# Mutational analysis of a nanobody designed against ribonuclease VapC

The target is ribonuclease VapC: MAFVVDASIAGAWLLPDEENTTAELAMARMREEDAVAPDLLRHEIRSILLSAEKRERISADFVHSALARFRGLPLHLSGAGDDTEVVRLSRKYRLSAYNAAYLALALLEQLPLATLDRRLAEAARAEGVAVFGLPEHEH

The starting nanobody, numbered sequentially along the chain, is: QVQLQESGGGLVQAGGSLRLSCAASGSNVDFKYMGWYRQAPGKQRELVAVIFYVFPSYADSVKGRFTISRDNAKNTVYLQMDSLRPEDTAVYYCNALSSGPSYREYWGQGTQVTVSS

Modelled complex:
């Protein structure tokens, strides 16, 4: 069994000032199940870490060590996505192409999606994709 | 307050082995990672190995020779160093990160490892 992980989950793992129950559950699940993502995840993580550095949340040394920790995770990164599905989902749910790529992968592989992004989670449920780890009780 | 205490360093001949230990004392036991850095004379400090959650990661120069492990019951991280080379000579520092809004990065005092040819 496998599941799709997006940048919001991986960012919560890597940033030192973030704690999130859903991200922790996704990390624990990786002990037993494959985690997959589009290769764009690498670029999103670079952007998240560089933004955190610019905002003085982390140091330059921390960015380098965080990237090393990211590379050590057993994530299966895929290459090209399906343009047709990405565009369809982006238009239908007003998602960025980046977020739509994660949902498109989850649909193609018939996998659950782990995300902290509420709009992406709602779109996933509307498409019949199980959303991993988000609490059933809303705020 | 959390303190990191390294032990196990020393002098060893090339091809030999050493096991470093780093015990964390104090009330904070929830680390996102624990690991090891090293600094040789005249060089920058470099990452050697880290356990991030439950997943180890290694510098290329030590893969296959060094093994990092963690004993949750003792709140201790270990570095088993096998097939040691003179270029492994350095001060080895334990490092750990707590998590949350008040996160802190902790460093040990360092332990000297000297590999003679």
């Amino acid at each position: 069994m496998a599941f799709v992980v997006d940048a919001s989950i991986a960012g919560a793992w890597l940033l030192p000032d973030e704690e999130n129950t859903t991200a922790e559950l996704a990390m624990a699940r990786m002990r037993e199940e494959d985690a997959v993502a589009p290769d764009l995840l690498r670029h999103e993580i670079r952007s998240i870490l560089l933004s955190a550095e610019k905002r003085e949340r982390i140091s330059a040394d921390f960015v380098h060590s965080a990237l090393a920790r990211f590379r050590g995770l057993p994530l299966h990164l895929s290459g090209a996505g399906d343009d047709t599905e990405v565009v369809r989902l982006s238009r239908k749910y007003r998602l960025s192409a980046y977020n739509a790529a994660y949902l498109a992968l989850a649909l193609l592989e018939q996998l659950p999606l782990a995300t902290l992004d509420r709009r992406l989670a709602e779109a996933a449920r509307a498409e019949g994709v199980a959303v991993f780890g988000l609490p059933e009780h809303e705020h | 307050q959390v303190q990191l205490q390294e032990s196990g360093g020393g002098l060893v001949q090339a091809g030999g082995s050493l096991r470093l230990s780093c015990a964390a004392s104090g009330s904070n036991v929830d680390f996102k990672y624990m690991g090891w850095y090293r600094q040789a004379p005249g060089k920058q400090r470099e990452l050697v190995a880290v356990i991030f959650y439950v997943f180890p990661s290694y510098a290329d120069s030590v893969k296959g020779r060094f093994t990092i492990s963690r004993d949750n019951a003792k709140n201790t991280v270990y570095l088993q160093m096998d097939s040691l080379r003179p270029e492994d000579t350095a001060v080895y520092y334990c490092n750990a990160l707590s998590s949350g809004p008040s996160y802190r990065e902790y460093w040990g005092q360092g332990t000297q490892v000297t590999v003679s040819s």

Every structure here is computed, and every statement about binding rests on a prediction of interface quality rather than a measurement.

## 1. Positions 52 and 53

The first step mutates phenylalanine 52 to tyrosine and tyrosine 53 to phenylalanine in the binder's CDR2. Phe52 lies against target Trp13, Leu14, Arg69 and Leu73, while Tyr53 touches Trp13, Glu24 and Met27 and hydrogen-bonds to Glu24.

The variant ranks worse than the starting design, which remains the template. Tyr52 hydrogen-bonds to Arg69 but leaves Trp13, Leu14 and Leu73, and Phe53 only rests on Glu24. Either mutation could be responsible.

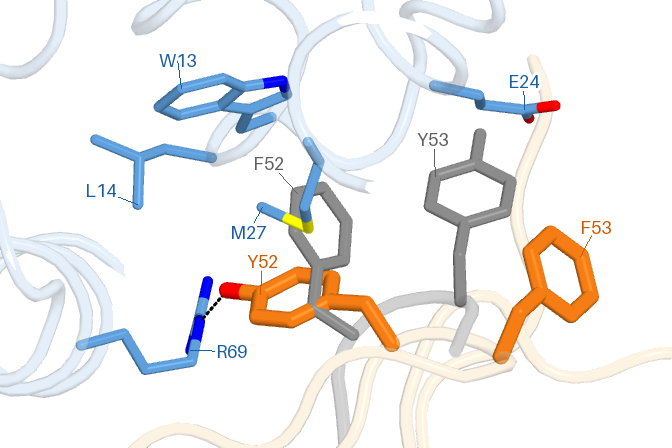
Phe52 to tyrosine and Tyr53 to phenylalanine near target Trp13, Glu24 and Arg69, with the old binder laid onto the new pose (old side chains gray, new orange, target blue). Dashes in these pictures mark polar contacts in a single prediction; some don't hold up in repeat predictions, and the text doesn't count them.

## 2. Positions 99 and 103

In CDR3, serine 99 goes to glycine and tyrosine 103 to tryptophan. Ser99 grazes target Pro16 and Glu19; Tyr103 covers Pro16 and Asp17 and hydrogen-bonds to the Arg57 backbone.

The pair is predicted to be advantageous and becomes the template. Trp103 keeps the packing without the hydrogen bond, and Gly99 only brushes Pro16. A broader ring or a more flexible loop may help.

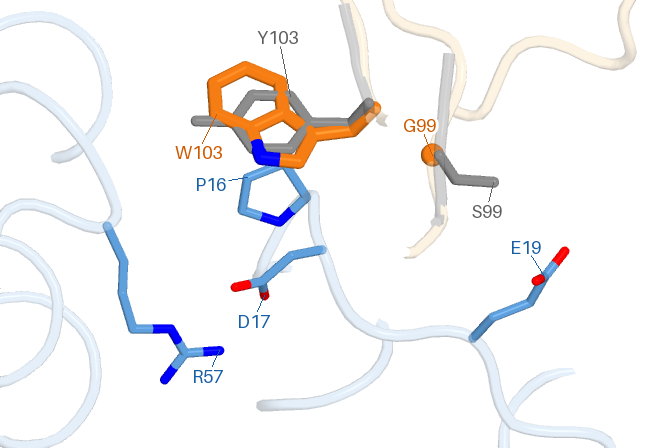
Ser99 to glycine and Tyr103 to tryptophan beside target Pro16, Asp17, Glu19 and Arg57.

## 3. Positions 50 and 55

This step changes valine 50 to isoleucine and phenylalanine 55 to tyrosine in CDR2. Val50 meets target Arg69, and Phe55 sits among Met27, Met30, Arg31, Leu73 and Pro74.

The variant is predicted to bind more weakly and is dropped. Ile50 still meets Arg69, but Tyr55 loses Leu73. A hydroxyl may suit this largely nonpolar patch poorly, although neither mutation is isolated.

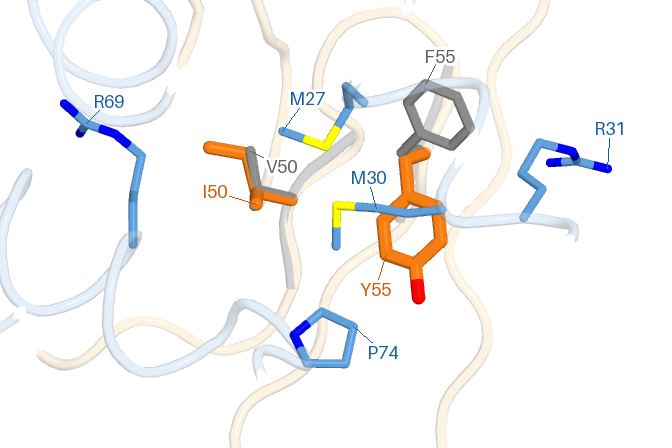
Val50 to isoleucine and Phe55 to tyrosine near target Met27, Met30 and Arg69, with the old binder laid onto the new pose.

## 4. Position 97

Here CDR3 leucine 97, in contact with target Pro16 and Phe62, is mutated to tryptophan.

The mutation is predicted to be severely damaging, so Leu97 stays. Trp97 keeps both partners and adds Arg69, so the contacts do not explain the decline; the ring may be too bulky.

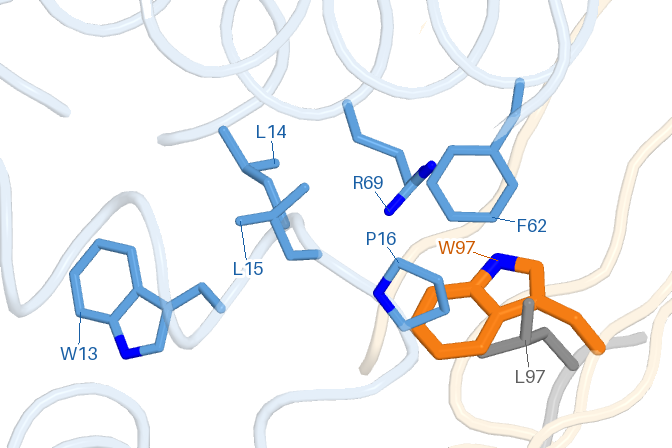
Leu97 to tryptophan among target Pro16, Phe62 and Arg69.

## 5. Position 101

The next mutation is proline 101 to threonine, at a CDR3 position that skims target Asp17 and Glu19.

It is predicted to be tolerated, with no clear gain, and the template stands. Thr101 only grazes Asp17, consistent with a peripheral position.

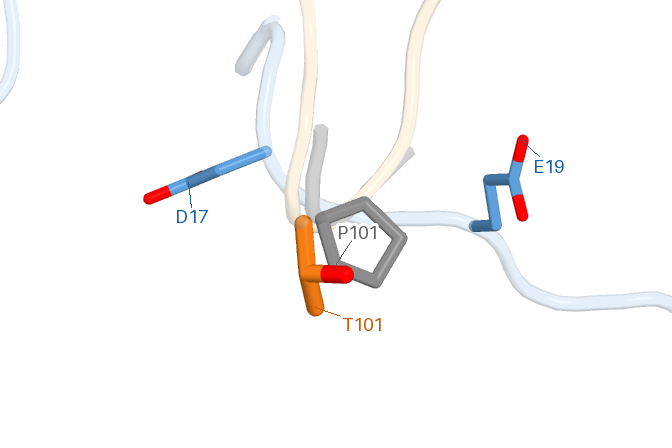
Pro101 to threonine near target Asp17 and Glu19.

## 6. Positions 97 and 103

Two mutations are combined: leucine 97 to isoleucine and tryptophan 103 to isoleucine. Both original residues touch target Pro16, with Leu97 also on Phe62 and Trp103 on Asp17.

The variant underperforms heavily in silico and is discarded. Ile97 keeps only Phe62, while Ile103 extends to Leu15 and Phe62. Binder Lys32 loses its hydrogen bonds to the backbone of target Ala12, Trp13 and Leu15, a plausible cause.

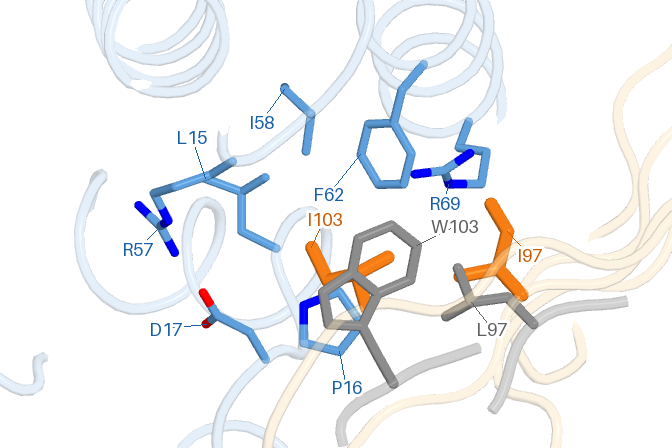
Leu97 and Trp103, each to isoleucine, around target Leu15, Pro16, Asp17 and Phe62.

## 7. Position 52

This step takes phenylalanine 52 to glutamate, altering the residue that faces target Trp13, Leu14, Arg69 and Leu73.

The ranking is essentially unchanged, and so is the template. Glu52 touches Trp13 and Met27, while binder framework residues Tyr37 and Leu47 gain contacts along the target helix bearing Arg69. The aromatic ring appears dispensable.

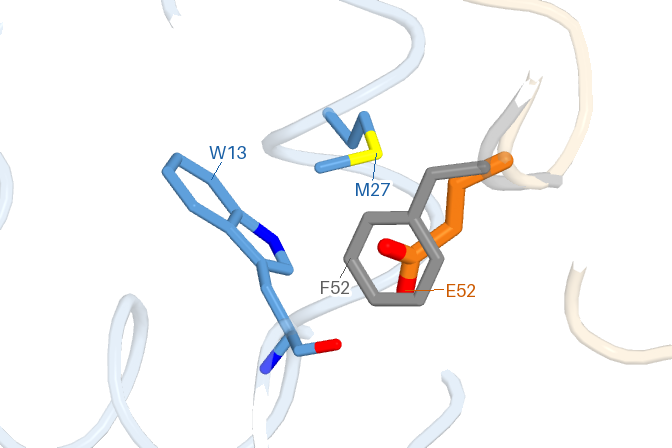
Phe52 to glutamate beside target Trp13 and Met27, with the old binder laid onto the new pose.

## 8. Positions 32 and 103

The mutations are lysine 32 to leucine in CDR1 and tryptophan 103 to phenylalanine. Lys32 hydrogen-bonds to the backbone of target Ala12, Trp13, Leu15 and Glu18, and Trp103 lies over Pro16 and Asp17.

The pair is expected to reduce affinity sharply and is not kept. No reliable pose emerges. Leucine's side chain cannot donate hydrogen bonds, making position 32 the likelier, though unproven, cause.

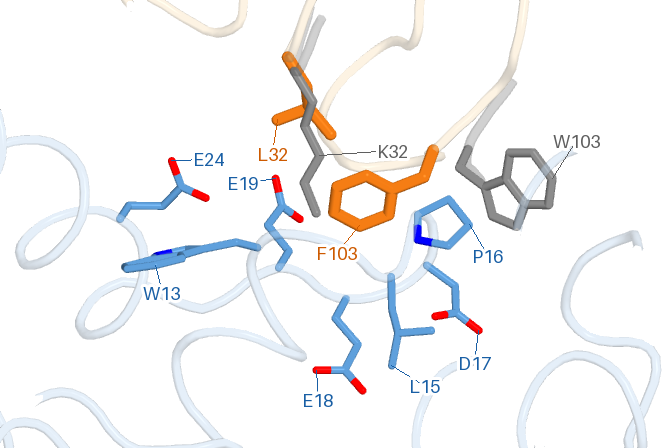
Lys32 to leucine and Trp103 to phenylalanine near target Trp13, Pro16 and Glu18, with the variant laid onto the earlier pose.

## 9. Positions 53 and 105

Next, tyrosine 53 goes to alanine and glutamate 105 to serine. Tyr53 hydrogen-bonds to target Glu24 and leans on Met27; Glu105, in CDR3, hardly reaches Phe62.

The variant ranks far worse and is set aside. The model cannot place it with confidence. Truncating position 53 probably matters more, since Glu105 makes so little contact.

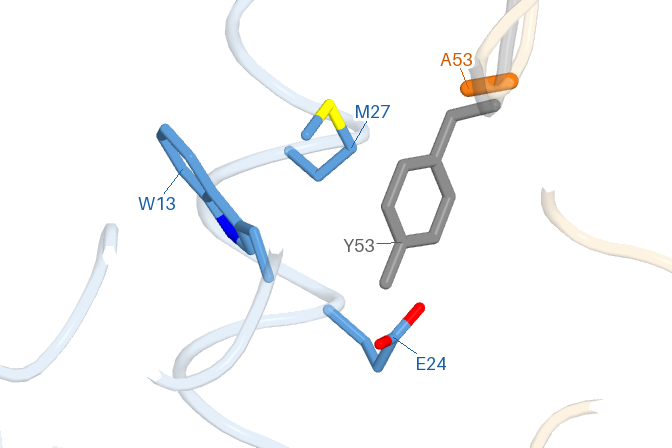
Tyr53 to alanine near target Trp13, Glu24 and Met27, with the variant laid onto the earlier pose.

## 10. Position 53

A single mutation, tyrosine 53 to aspartate, replaces the ring that engages target Glu24 and Met27.

The variant outperforms the template in silico and succeeds it. Asp53 gives up Glu24, keeps Met27 and forms a salt bridge with Arg31. The charge pairing probably outweighs the lost hydrogen bond.

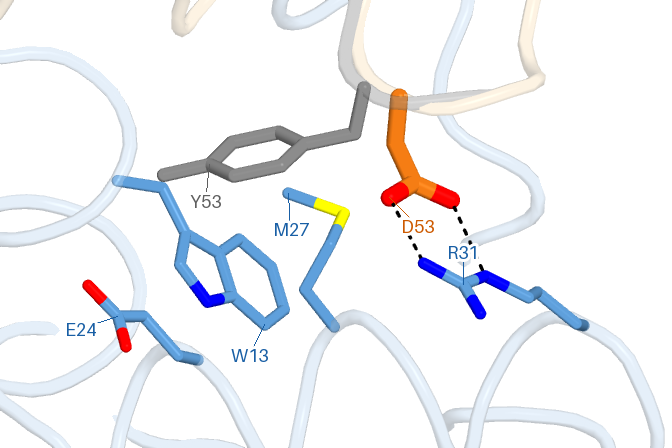
Tyr53 to aspartate among target Glu24, Met27 and Arg31.

## 11. Positions 57 and 97

This step pairs serine 57 to arginine with leucine 97 to glutamate. Ser57, in CDR2, hydrogen-bonds to the backbone of target Ala68, and Leu97 meets Pro16 and Phe62.

The variant is predicted to bind far more weakly and is abandoned. Its pose is uncertain. Burying a carboxylate against nonpolar residues could be costly, as could bringing an arginine near target Arg69.

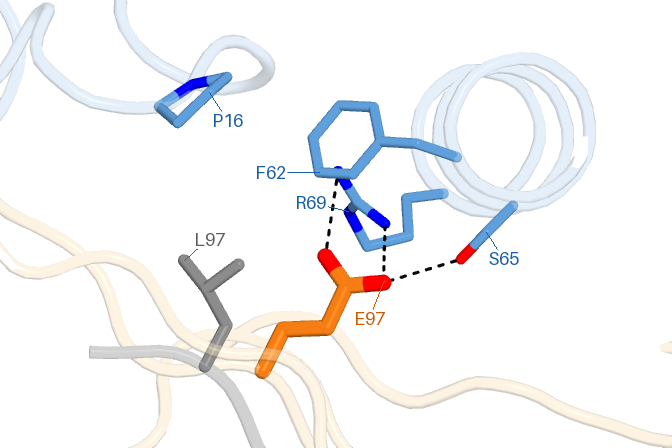
Leu97 to glutamate near target Pro16, Phe62 and Arg69.

## 12. Position 100

In CDR3, glycine 100 is mutated to glutamine. The glycine forms a main-chain hydrogen bond with the backbone of target Pro16.

The mutation is predicted to be damaging, and Gly100 stays. Gln100 rests on Glu19 without the Pro16 bond, and binder Lys32 lets go of target Ala12 and Glu18. A new salt bridge between binder Arg45 and target Asp61 apparently fails to compensate.

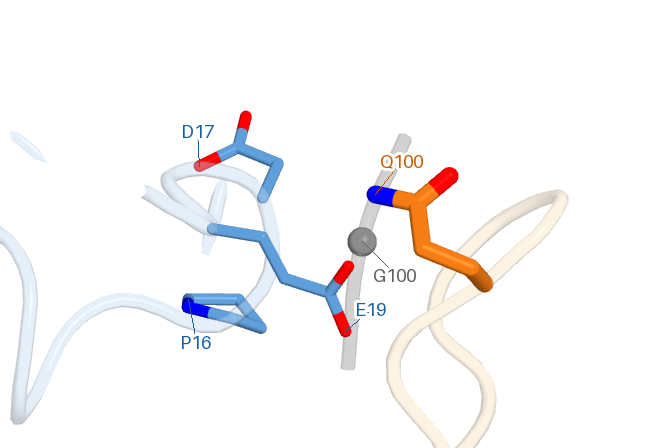
Gly100 to glutamine beside target Pro16, Asp17 and Glu19.

## 13. Position 100

The same backbone partner of target Pro16 is now changed from glycine 100 to threonine.

This variant also ranks worse, leaving the template intact. Thr100 trades Pro16 for a backbone hydrogen bond with Glu19, and binder Lys32 loses the same partners. The shared pattern suggests that a side chain here disturbs the fit against the target loop.

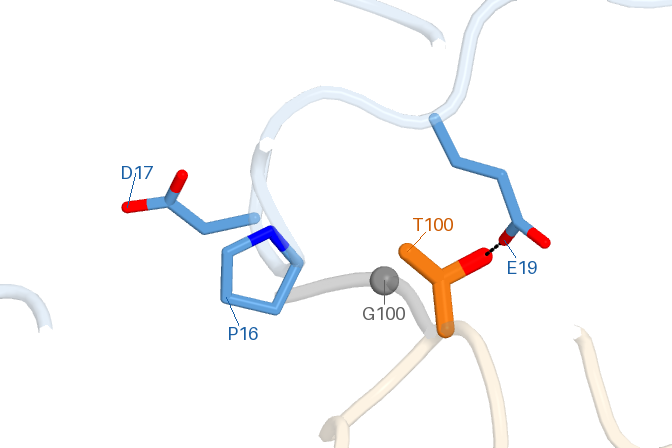
Gly100 to threonine beside target Pro16, Asp17 and Glu19.

## 14. Position 56

This step converts proline 56 to asparagine, at a CDR2 position in faint contact with target Gly72.

The variant underperforms markedly in silico and is rejected. Asn56 finds no stable partner, binder Phe52 leaves target Trp13 and Leu14, and Asp53 leaves Met27. The proline probably holds CDR2 in shape.

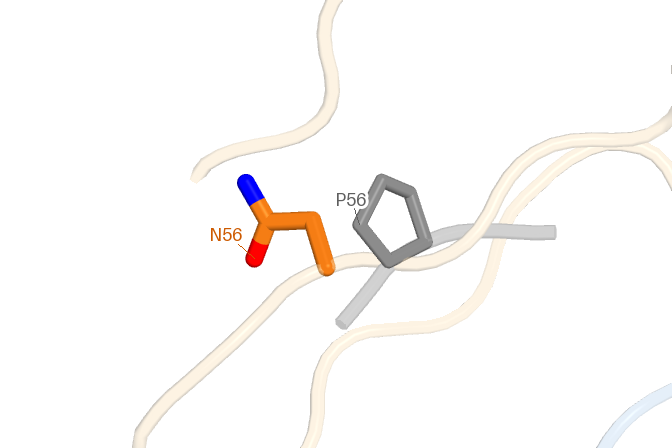
Pro56 to asparagine, with no target residue close enough to be drawn.

## 15. Positions 50 and 99

The mutations are valine 50 to glycine and glycine 99 to arginine. Val50 contacts target Arg69, while Gly99 skims Pro16 and Glu19.

Together they are expected to reduce affinity, and neither is retained. The binder shifts, and Gly50 has no lasting contact. Arg99 forms a salt bridge with target Glu24 but approaches the like-charged Arg31. Binder Lys32 loses its bonds to Ala12, Leu15 and Glu18, which may outweigh the new bridge.

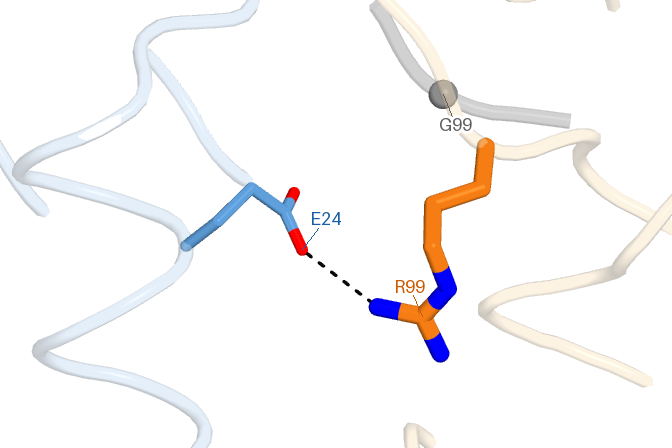
Gly99 to arginine near target Glu24, with the old binder laid onto the new pose.

## 16. Positions 32 and 97

Here lysine 32 to leucine accompanies leucine 97 to asparagine. Lys32 bonds to the target backbone between Ala12 and Glu18, and Leu97 touches Pro16 and Phe62.

The combination is predicted to be highly damaging and is dropped. No dependable pose results, as in step 8. This again implicates Lys32, although a polar residue at 97 may contribute.

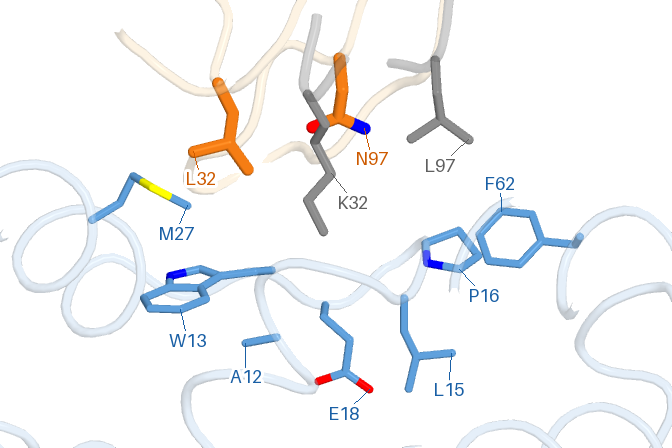
Lys32 to leucine and Leu97 to asparagine near target Ala12, Pro16, Glu18 and Phe62.

## 17. Positions 52 and 97

This step combines phenylalanine 52 to glutamine with leucine 97 to isoleucine. Phe52 contacts target Trp13, Leu14, Met27, Arg69 and Leu73; Leu97 contacts Pro16 and Phe62.

The variant is predicted to bind more tightly and becomes the template. Gln52 hydrogen-bonds to the Trp13 backbone and touches Met27, while Ile97 keeps Phe62. Binder Tyr33 now packs against Trp13 and bonds to the backbone of Trp13 and Leu14, perhaps using freed space. Neither mutation is isolated, but Ile97 was evidently not enough alone to cause the decline in step 6 in every setting.

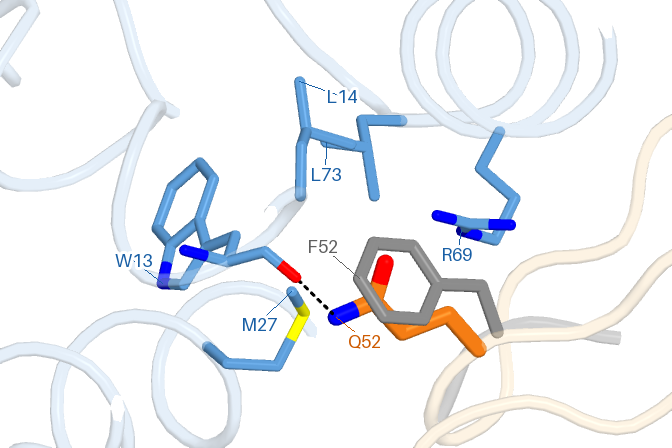
Phe52 to glutamine among target Trp13, Leu14, Met27 and Arg69.

## 18. Positions 33 and 99

The mutations are tyrosine 33 to leucine in CDR1 and glycine 99 to proline. Tyr33 hydrogen-bonds to the backbone of target Trp13, Leu14 and Leu15 and lies among Trp13, Leu14, Pro16, Phe62 and Arg69. Gly99 grazes Pro16 and Glu19.

The variant ranks far worse, and the template holds. Leu33 retains only Phe62 and Arg69, and Pro99 rests on Glu19. The lost hydrogen bonds are the likely cause, though proline may also constrain CDR3.

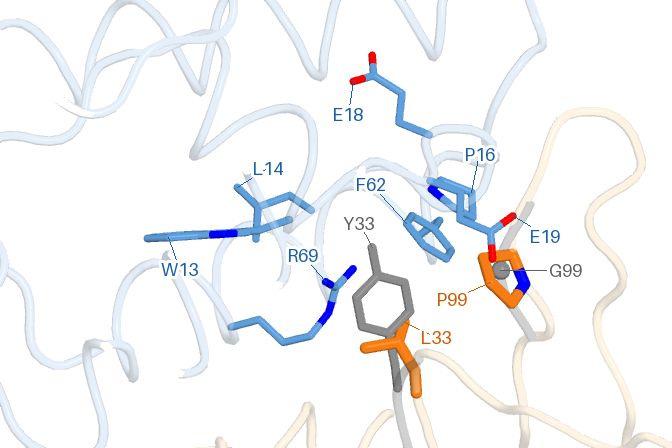
Tyr33 to leucine and Gly99 to proline near target Trp13, Leu14, Glu19 and Phe62.

## The preferences of the VapC surface

The best design, from step 17, carries Gln52, Asp53, Ile97, Gly99 and Trp103. It ranks far better than the start, with a confidently predicted interface.

Its sequence is: QVQLQESGGGLVQAGGSLRLSCAASGSNVDFKYMGWYRQAPGKQRELVAVIQDVFPSYADSVKGRFTISRDNAKNTVYLQMDSLRPEDTAVYYCNAISGGPSWREYWGQGTQVTVSS

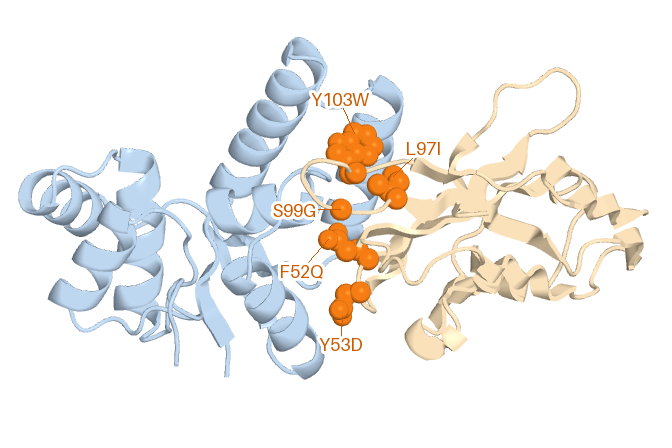
The final complex, with the target pale blue, the binder pale orange and side chains differing from the start as orange spheres.

Above all, the predictions favor hydrogen bonds to the target backbone between Ala12 and Glu18, supplied by the side chains of binder Lys32, Tyr33 and Gln52 and the main chain of Gly100. They also favor an acidic residue at binder position 53, opposite target Arg31.

Nonpolar packing surrounds these bonds: binder Phe55 on the patch around target Met27 and Leu73, Val50 on Ala68 and Arg69, a medium-sized aliphatic residue at 97 on Phe62, and Trp103 over Pro16 and Asp17. Binder Ser57 bonds to the Ala68 backbone, framework Leu47 meets His64 and Ser65, and Pro56 appears to support CDR2.

The predictions argue against tryptophan at 97, side chains at 100 and replacing Pro56. On the weaker evidence of paired mutations, they also disfavor leucine at 32 or 33, alanine at 53 and polar residues at 97. New contacts elsewhere do not appear to repay weakening the hydrogen bonds to the target backbone.